# Reading an antibody interface on a colicin D immunity domain

Target, a colicin D immunity protein domain-containing protein from Anaerolineae: MNEIKRLLNDYLNGLIPSKDFVTQFLALAGRFRDEALDLLSKNPELSTKLEKLFAKHVEGTISESEYQEQWQNLIVQTKQGAEISIKPYSLEEEIISHLFVEADAYREDPKDRRKGLNIGDDELRTEVERTLEALNKSS

Starting binder, an antibody Fv with heavy-chain and light-chain variable domains: VH: QVQLVQSGAEVKKPGSSVKVSCKVSGGTRRSLSSNWVRQAPGQGLEWMGRIKTILGTTNYAQKFQGRVTITADESTSTAYMELSSLRSEDTAVYYCARSISIIFSEIWGQGTMVTVSS VL: DIQMTQSPSSLSASVGDRVTITCQASQDVRKYLNWYQHKPGKAPNLLISDARILLTGVPSRFSGSGSGTHFTFTISSLQPEDIATYYCQHLFRRYGWTFGQGTKLEIK

A model of the two together, with the target as the first chain:
């Protein structure tokens, strides 16, 4: 998460161009999904338990600290859990998934942009600003 | 086990509307995303739209823009899809698919047959 | 919109045959392409996520590969219960889900 926030800030401060930002952001933001899907597809009982736990968190029936603790306990309890590190799913991940969709729609060359499907530099900047604001507010 | 139970089959006249419900049974009460897919006789699967309740957003396939409305009532763990200005080509089986996050499995309802005939 | 084009549209094969189905996307979808199995009277069933990840409980005779715009779905040894229509699907675009037109698989 801190790496993603740094990347967003570097882009907004003009330190990296839009194309390089999109390439790095999509790689970084996709890593969590890749690791989670690999773990959960191999561990169906763990996946079911974590899903139920996340549902309680979304419903507000457990606190953030209870959610974090119980998530880690379930990871440790699996036969593979001591060697596996997957962070608790968070609302920050949902916020990042929205920017992922927008960044994936970015096209550097205006000739490659289809109306309603793709975005350019101004739209990308606006979405990054909204995302960073949302991430800072949730922390 | 968690299941999605959809409302029963309907027969509708052209020009009317249909509202299909999709309720969670036996587990998770809330979904972060609910998608609607249909299949007309002899045709492929066709995505209609979705609602992401945490983000407060809806997205509709261009084909259905202006005719489809997707909502969710989290107090009853039920999502709804309403399709208006029905035509005979809207005759199809309508499916809901719901997930709680991008990393957990999606669950599908059993399908709802909607027949549009005069 | 992104278009997903499957080949072939229909296929007949014998039990034990190797079956291959392809999917082409009109734009780069990276690895974010899924494969579904749909049997009449049942809900669609997700078999493969992210081009290659076999979901829990899915038999090992199913596999997927590819990235970008060209993807392949394979059944290494066809079984009678594999009669279905198979769909590729993309899910991480602005417009939600896009399905290919489907490939109807039948047993000779």

Residues are numbered sequentially along each chain, not by an antibody scheme. The structures are models, and every binding effect below is computed from those modelled interfaces, not measured.

The target site is mostly helical and mixes grease with charge. In the starting model, heavy-chain Phe104, in CDR-H3, packs on target Leu40, Leu50, Glu51, Phe54 and Trp71. Its neighbor Ile103 reaches target Phe32, Ala36, Leu40 and Tyr89. The light chain supplies charge: Arg30 pairs with target Asp104, Lys31 with target Asp34, Asp50 with target Arg33, and Arg94 with target Glu102.

Each design below changes the baseline, which is the best design so far. A design becomes the new baseline only if it ranks better.

## 1. Heavy-chain Arg30Lys, light-chain Tyr32Asn and Leu54Phe

What happens when CDR-H1 swaps one basic residue for another, CDR-L1 loses an aromatic ring, and CDR-L2 gains one?

Prediction: The design ranks about level with the baseline, which stays. Heavy-chain Arg30 hydrogen-bonds to the backbone of target Val58 and packs on that residue; Lys30 keeps the packing and adds target Glu59, but loses the hydrogen bond. Light-chain Asn32 gives up Tyr32's packing on target Phe100, while position 54 makes only slight contact either way. Perhaps the retained positive charge at heavy-chain 30 helps keep the balance.

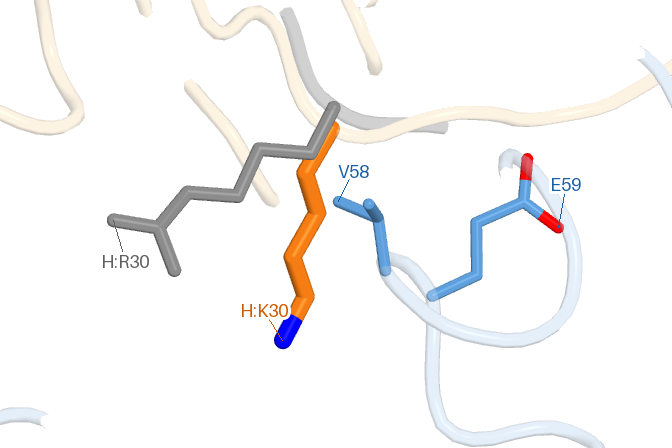
Heavy-chain Arg30Lys, with the old side chain gray, the new one orange, and target Val58 and Glu59 blue. Dashes in these pictures mark polar contacts in a single prediction; the text counts only contacts that most of the models share.

## 2. Heavy-chain Arg30Lys, light-chain Lys31Arg and Tyr95Asn

Can CDR-H1 and CDR-L1 each trade one basic residue for another while CDR-L3 trades a tyrosine for asparagine?

Prediction: Binding is predicted to be essentially unchanged, so the baseline stays. Light-chain Arg31 keeps the salt bridge with target Asp34, though it also sits near the like charge of target Arg33. Asn95 loses Tyr95's packing on target Leu117 but still packs on target Gly116, and its backbone hydrogen-bonds there. The likely lesson is that positive charge matters more at light-chain 31 than the exact side chain.

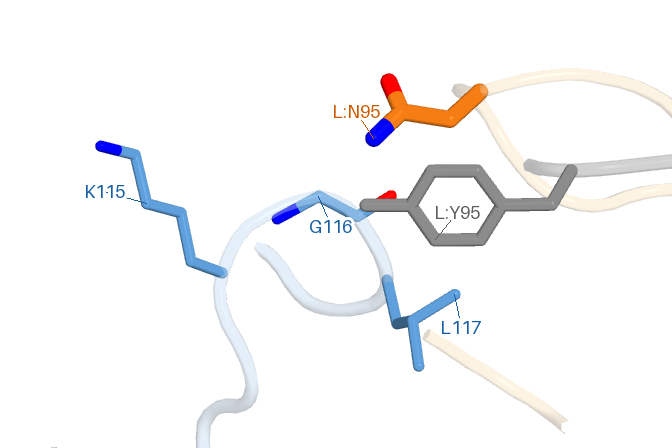
Light-chain Tyr95Asn, with target Lys115, Gly116 and Leu117.

## 3. Heavy-chain Phe104Tyr, light-chain Tyr32Gln and Tyr95Val

What if CDR-H3 gains a hydroxyl on its phenylalanine, while CDR-L1 and CDR-L3 each lose a tyrosine?

Prediction: This design is less likely to bind, by the model, and the baseline stays. Heavy-chain Tyr104 has no steady target contact, whereas Phe104 packs on five target residues, including Leu50, Phe54 and Trp71. Light-chain Gln32 only grazes target Phe100, and Val95 keeps target Leu117 but not Gly116. A polar hydroxyl may suit the greasy pocket poorly, although the three changes cannot be separated.

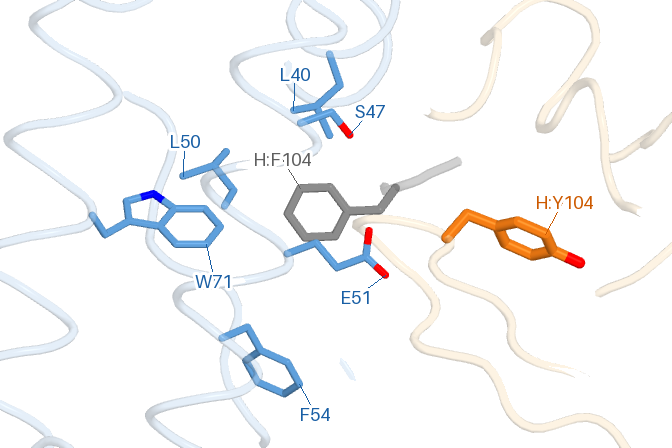
Heavy-chain Phe104Tyr, with target Leu40, Ser47, Leu50, Glu51, Phe54 and Trp71.

## 4. Heavy-chain Ile103Leu and Phe104Gly

How does CDR-H3 fare when one aliphatic residue replaces another and the neighboring phenylalanine becomes glycine?

Prediction: The pair is predicted to destabilize the complex, so the baseline is kept. Gly104 has no side chain to fill the space Phe104 occupied, and no steady target contact remains there. Leu103 still packs on target Leu40 but loses Phe32, Ala36 and Tyr89. The missing aromatic ring is a plausible cause, though Ile103Leu has not been tested alone.

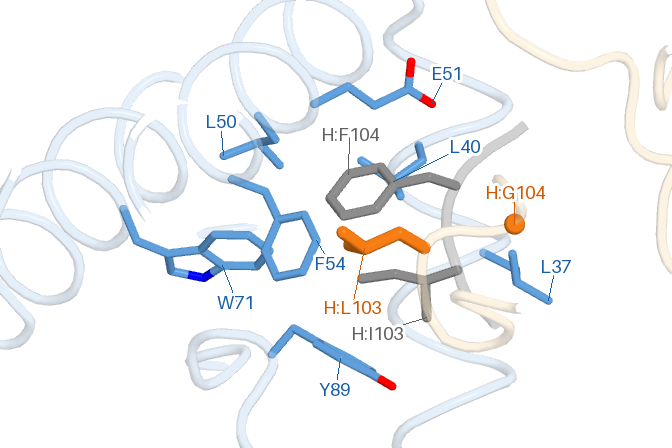
Heavy-chain Ile103Leu and Phe104Gly, with target Leu37, Leu40, Leu50, Glu51, Phe54, Trp71 and Tyr89.

## 5. Heavy-chain Ile54Leu, light-chain Phe92Pro and Arg93Tyr

Does it matter if CDR-H2 exchanges isoleucine for leucine while two neighboring CDR-L3 residues become proline and tyrosine?

Prediction: The model sees no real difference, and the baseline stays. Heavy-chain Leu54 packs on target Leu91 and Glu94, where Ile54 made only slight contact with Leu91. Light-chain Pro92 loses a faint contact with target Asp104, and position 93 merely shifts its light touch from target Val101 to Leu117. The light-chain residues replaced here contributed little contact, which may be why losing them costs little.

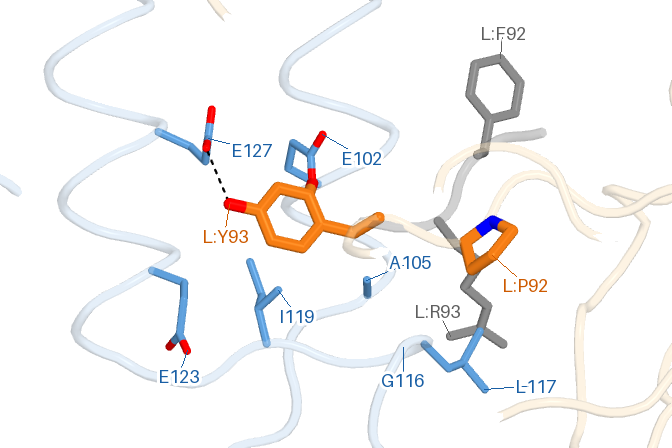
Light-chain Arg93Tyr and Phe92Pro, with target Glu102, Ala105, Gly116, Leu117, Ile119, Glu123 and Glu127.

## 6. Heavy-chain Ile100Glu and Ile103Leu, light-chain Lys31Arg

Can CDR-H3 take an acid at position 100 and a leucine at 103 while CDR-L1 swaps lysine for arginine?

Prediction: The design ranks about the same, leaving the baseline in place. The pose shifts. Heavy-chain Glu100 only grazes target Phe54, losing Ile100's packing on Glu51 and Ala55, while Leu103 packs on target Ala36, Leu37, Leu40 and Tyr89. Light-chain Arg31 loses the salt bridge with target Asp34. Leucine's greasy contacts may offset some losses, but the shifted pose makes any accounting uncertain.

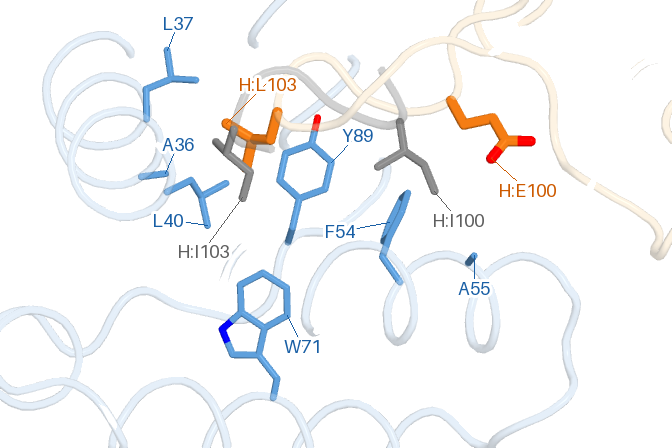
Heavy-chain Ile103Leu and Ile100Glu, with target Ala36, Leu37, Leu40, Phe54, Ala55, Trp71 and Tyr89.

## 7. Heavy-chain Thr28Asp, light-chain Arg30His

What follows when CDR-H1 gains an acid and CDR-L1 replaces arginine with histidine?

Prediction: The two changes are predicted to weaken binding, and the baseline stays. Light-chain Arg30 forms a salt bridge with target Asp104; His30 only brushes against that acid. Heavy-chain Asp28 comes lightly against target Glu59, another negative charge. Losing one charge pairing is a likely reason, but the heavy-chain change may also contribute.

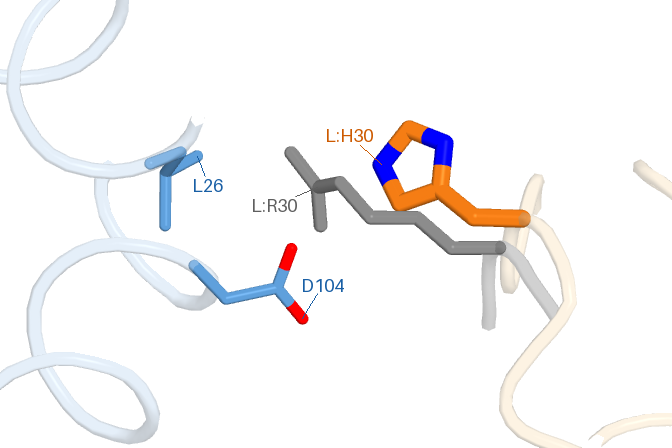
Light-chain Arg30His, with target Leu26 and Asp104.

## 8. Heavy-chain Ile103Leu, light-chain Phe92Met and Arg93Gly

How does the complex respond when CDR-H3 takes leucine at 103 and CDR-L3 takes methionine and glycine at 92 and 93?

Prediction: The design ranks better than the baseline and replaces it, so all three changes carry forward. Light-chain Met92 packs on target Arg33, where Phe92 only skimmed Asp104. The side chain of the neighboring Arg94 also gains a hydrogen bond to the backbone of target Gly116. Heavy-chain Leu103, however, packs only on target Ala36. The new light-chain contacts may account for the gain, but no single change can be credited.

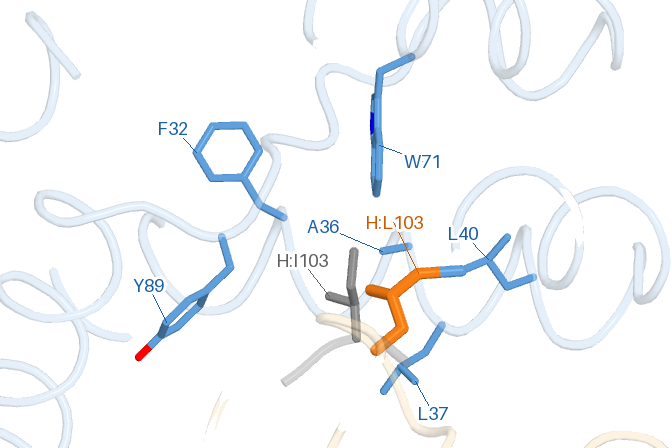
Heavy-chain Ile103Leu, with target Phe32, Ala36, Leu37, Leu40, Trp71 and Tyr89.

## 9. Heavy-chain Thr53Asn and Ile100Trp

Would a larger aromatic residue in CDR-H3, together with an asparagine in CDR-H2, alter the ranking?

Prediction: Binding is predicted to stay about as it was, and so does the baseline. Heavy-chain Trp100 packs on target Phe54 and Val58, whereas Ile100 only grazes Phe54 in this baseline. Position 53 has no steady target contact before or after. Elsewhere, heavy-chain Arg30 stops packing on target Val58 and Phe104 on target Leu40, losses that may cancel the tryptophan's gain.

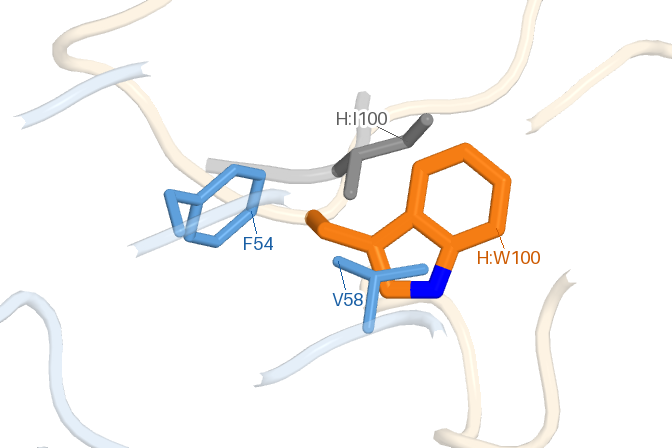
Heavy-chain Ile100Trp, with target Phe54 and Val58.

## 10. Heavy-chain Leu55Lys, Ile100Val and Ile102Leu

What if CDR-H2 exchanges a leucine for lysine while CDR-H3 receives two aliphatic substitutions?

Prediction: The trio is less likely to bind, by the model, and the baseline stays. Lys55 lightly touches target Ile95 instead of Leu91 and Glu94. Val100 loses the slight contact with target Phe54, and Leu102 the slight contact with Tyr89. Arg30 and Phe104 also lose packing on target Val58 and Leu40, respectively. Reduced greasy contact is a reasonable explanation, but the responsible change is unresolved.

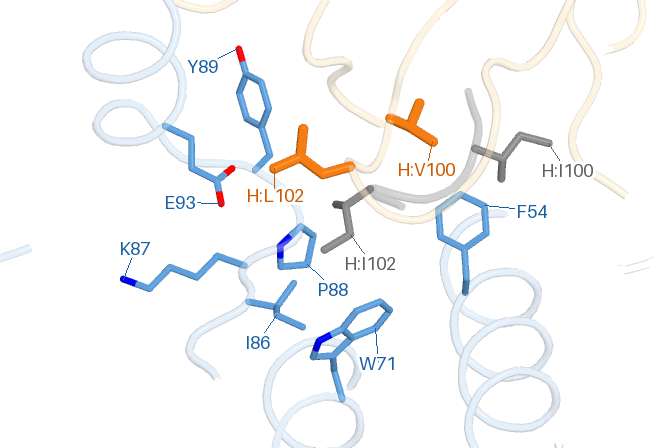
Heavy-chain Ile102Leu and Ile100Val, with target Phe54, Trp71, Ile86, Lys87, Pro88, Tyr89 and Glu93.

## 11. Heavy-chain Leu55Ile, light-chain Arg30Gly

Can CDR-H2 accept an isoleucine while CDR-L1 gives up an arginine for glycine?

Prediction: The design ranks worse, so the baseline remains. The pose shifts, and heavy-chain Ile55 actually gains packing on target Ile95, His98 and Arg130. Light-chain Gly30, though, has no charge to pair with target Asp104, and Arg30's packing on target Leu26 disappears too. The lost salt bridge may outweigh the new heavy-chain contacts.

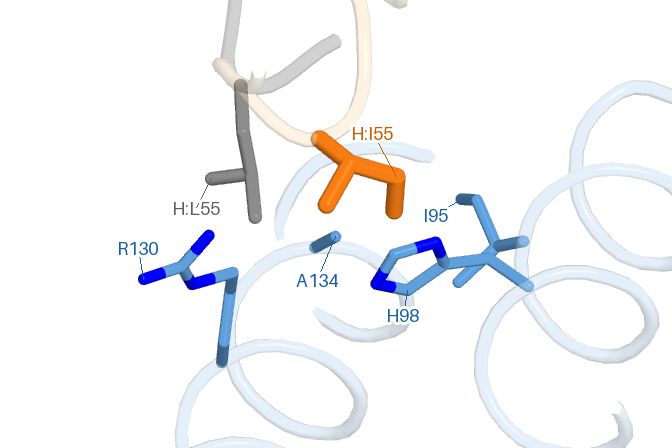
Heavy-chain Leu55Ile, with target Ile95, His98, Arg130 and Ala134.

## 12. Heavy-chain Thr28Met and Ile100Phe, light-chain Thr56Val

What is the combined effect of a methionine in CDR-H1, a phenylalanine in CDR-H3 and a valine in CDR-L2?

Prediction: The model rates this design and the baseline about equally, so nothing carries forward. Heavy-chain Phe100 packs on target Phe54 and Val58, but Met28 trades packing on target Ala55 for a faint touch on Glu59. Light-chain Val56 loses packing on target Pro44 and only skims Ser47, Thr48 and Glu51. The aromatic gain may be balanced by losses nearby.

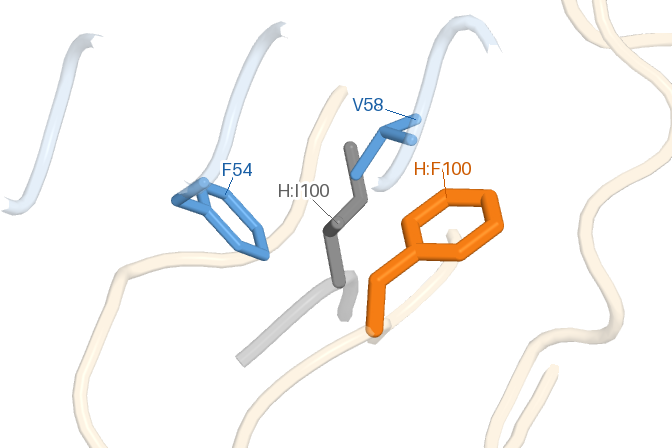
Heavy-chain Ile100Phe, with target Phe54 and Val58.

## 13. Heavy-chain Ile102Val, light-chain Ser49Thr and Arg94Asp

What happens when CDR-H3 shortens an aliphatic side chain, the light-chain framework gains a threonine, and CDR-L3 reverses a charge?

Prediction: Surprisingly, there is little predicted change, and the baseline stays. Light-chain Asp94 loses the salt bridge with target Glu102 and now sits near that like charge, although its backbone hydrogen-bonds there. Heavy-chain Val102 packs on target Ser97 and His98, and its backbone hydrogen-bonds to Glu94. Thr49 loses only slight contacts. The pose shifts, and the contacts do not fully explain the even ranking.

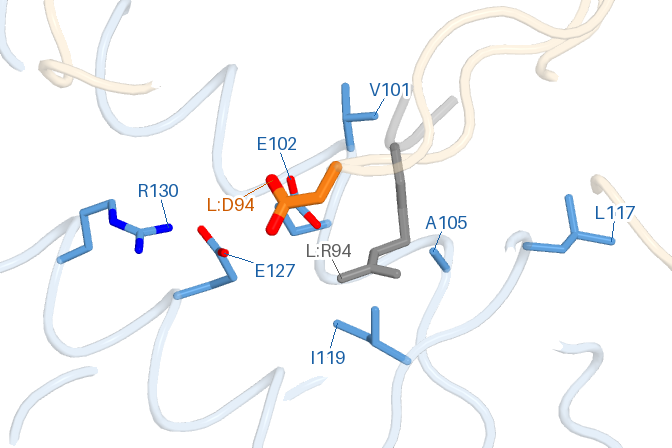
Light-chain Arg94Asp, with target Val101, Glu102, Ala105, Leu117, Ile119, Glu127 and Arg130.

## 14. Heavy-chain Ile54Val and Ile100Glu

How does the heavy chain behave with a smaller aliphatic residue in CDR-H2 and an acid in CDR-H3?

Prediction: The pair is predicted to strengthen binding, and both changes enter the new baseline. Val54 keeps packing on target Leu91 and adds Glu94 and Ile95, with a backbone hydrogen bond to Glu94. Glu100 packs on target Tyr89, and its backbone hydrogen-bonds there. Heavy-chain Ser33 and Ser101 gain hydrogen bonds to target Glu94 and Glu93. This added polar network may explain the gain, but the two changes share the credit.

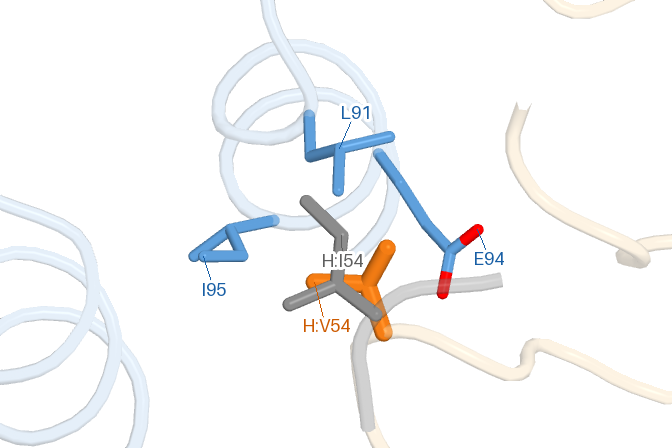
Heavy-chain Ile54Val, with target Leu91, Glu94 and Ile95.

## 15. Light-chain Tyr32Asn and Ile53Arg

What if CDR-L1 replaces its tyrosine with asparagine while CDR-L2 exchanges an isoleucine for arginine?

Prediction: The design ranks far worse, and the baseline stays. Asn32 swaps packing on target Phe100 for a hydrogen bond to Asp104. Arg53 still packs on target Leu37 and adds Ser41, but the pose shifts and the heavy-chain hydrogen bonds from Ser33 to target Glu94 and Ser101 to Glu93 vanish. Placing a charge beside greasy Leu37 may be unfavorable, though the pair is not separated.

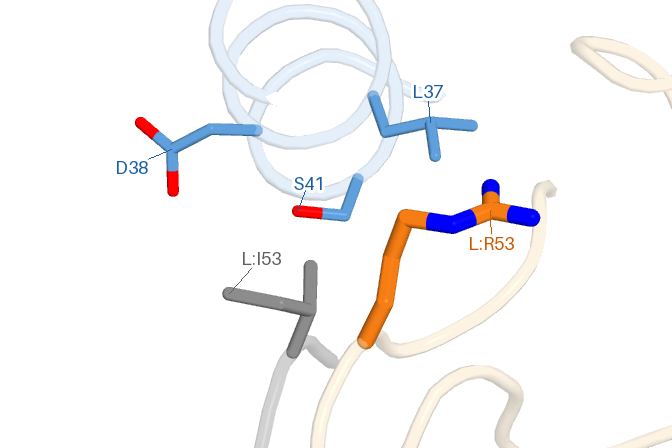
Light-chain Ile53Arg, with target Leu37, Asp38 and Ser41.

## The final design

The best design is the fourteenth. It carries heavy-chain Ile54Val, Ile100Glu and Ile103Leu, and light-chain Phe92Met and Arg93Gly. It ranks far better than the start, with a confident modelled interface.

Final binder: VH: QVQLVQSGAEVKKPGSSVKVSCKVSGGTRRSLSSNWVRQAPGQGLEWMGRIKTVLGTTNYAQKFQGRVTITADESTSTAYMELSSLRSEDTAVYYCARSESILFSEIWGQGTMVTVSS VL: DIQMTQSPSSLSASVGDRVTITCQASQDVRKYLNWYQHKPGKAPNLLISDARILLTGVPSRFSGSGSGTHFTFTISSLQPEDIATYYCQHLMGRYGWTFGQGTKLEIK

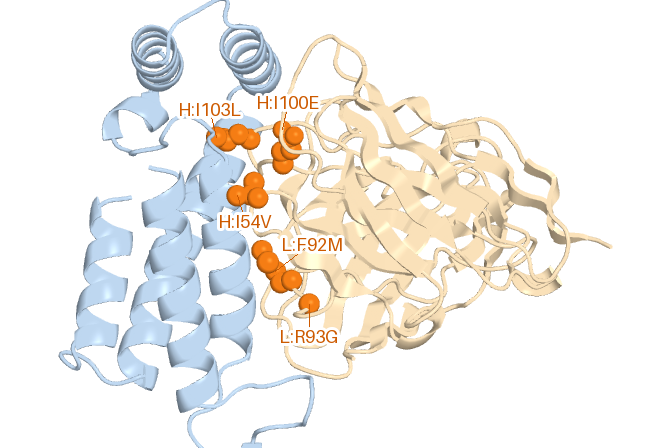
The whole final complex, with the target pale blue, the binder pale orange, and the side chains that differ from the start shown as orange spheres.

## What this target wants from a binder

The predictions favor a greasy, aromatic anchor at heavy-chain 104. Phe104 packs among target Leu50, Phe54 and Trp71, and both designs that replace it, with tyrosine or glycine, rank worse alongside other changes. Leucine at 103 is compatible with a strong ranking, but not sufficient for one.

At heavy-chain 54, compact aliphatic residues suit target Leu91 and Ile95, with valine in the best design. Leucine is the safer choice at 55, since the designs with lysine and isoleucine both rank worse, though neither change is isolated. Position 100 tolerates varied side chains; its glutamate appears in both an even design and the best one, so context matters.

On the light chain, the predictions favor arginine at 30 to pair with target Asp104: histidine and glycine both accompany worse rankings. A basic residue at 31 suits target Asp34, and Asp50 suits target Arg33. Met92 offers a flexible, greasy contact beside target Arg33, Phe100 and Val101. Tyr32 packs on target Phe100, but its replacements give mixed results.

Avoid leaving the Phe104 pocket empty or polar, removing the charge at light-chain 30, and putting arginine at light-chain 53, where the evidence is strong in size but shared with Tyr32Asn. Arg94 makes a sensible salt bridge with target Glu102, yet the even result with aspartate cautions against calling it essential.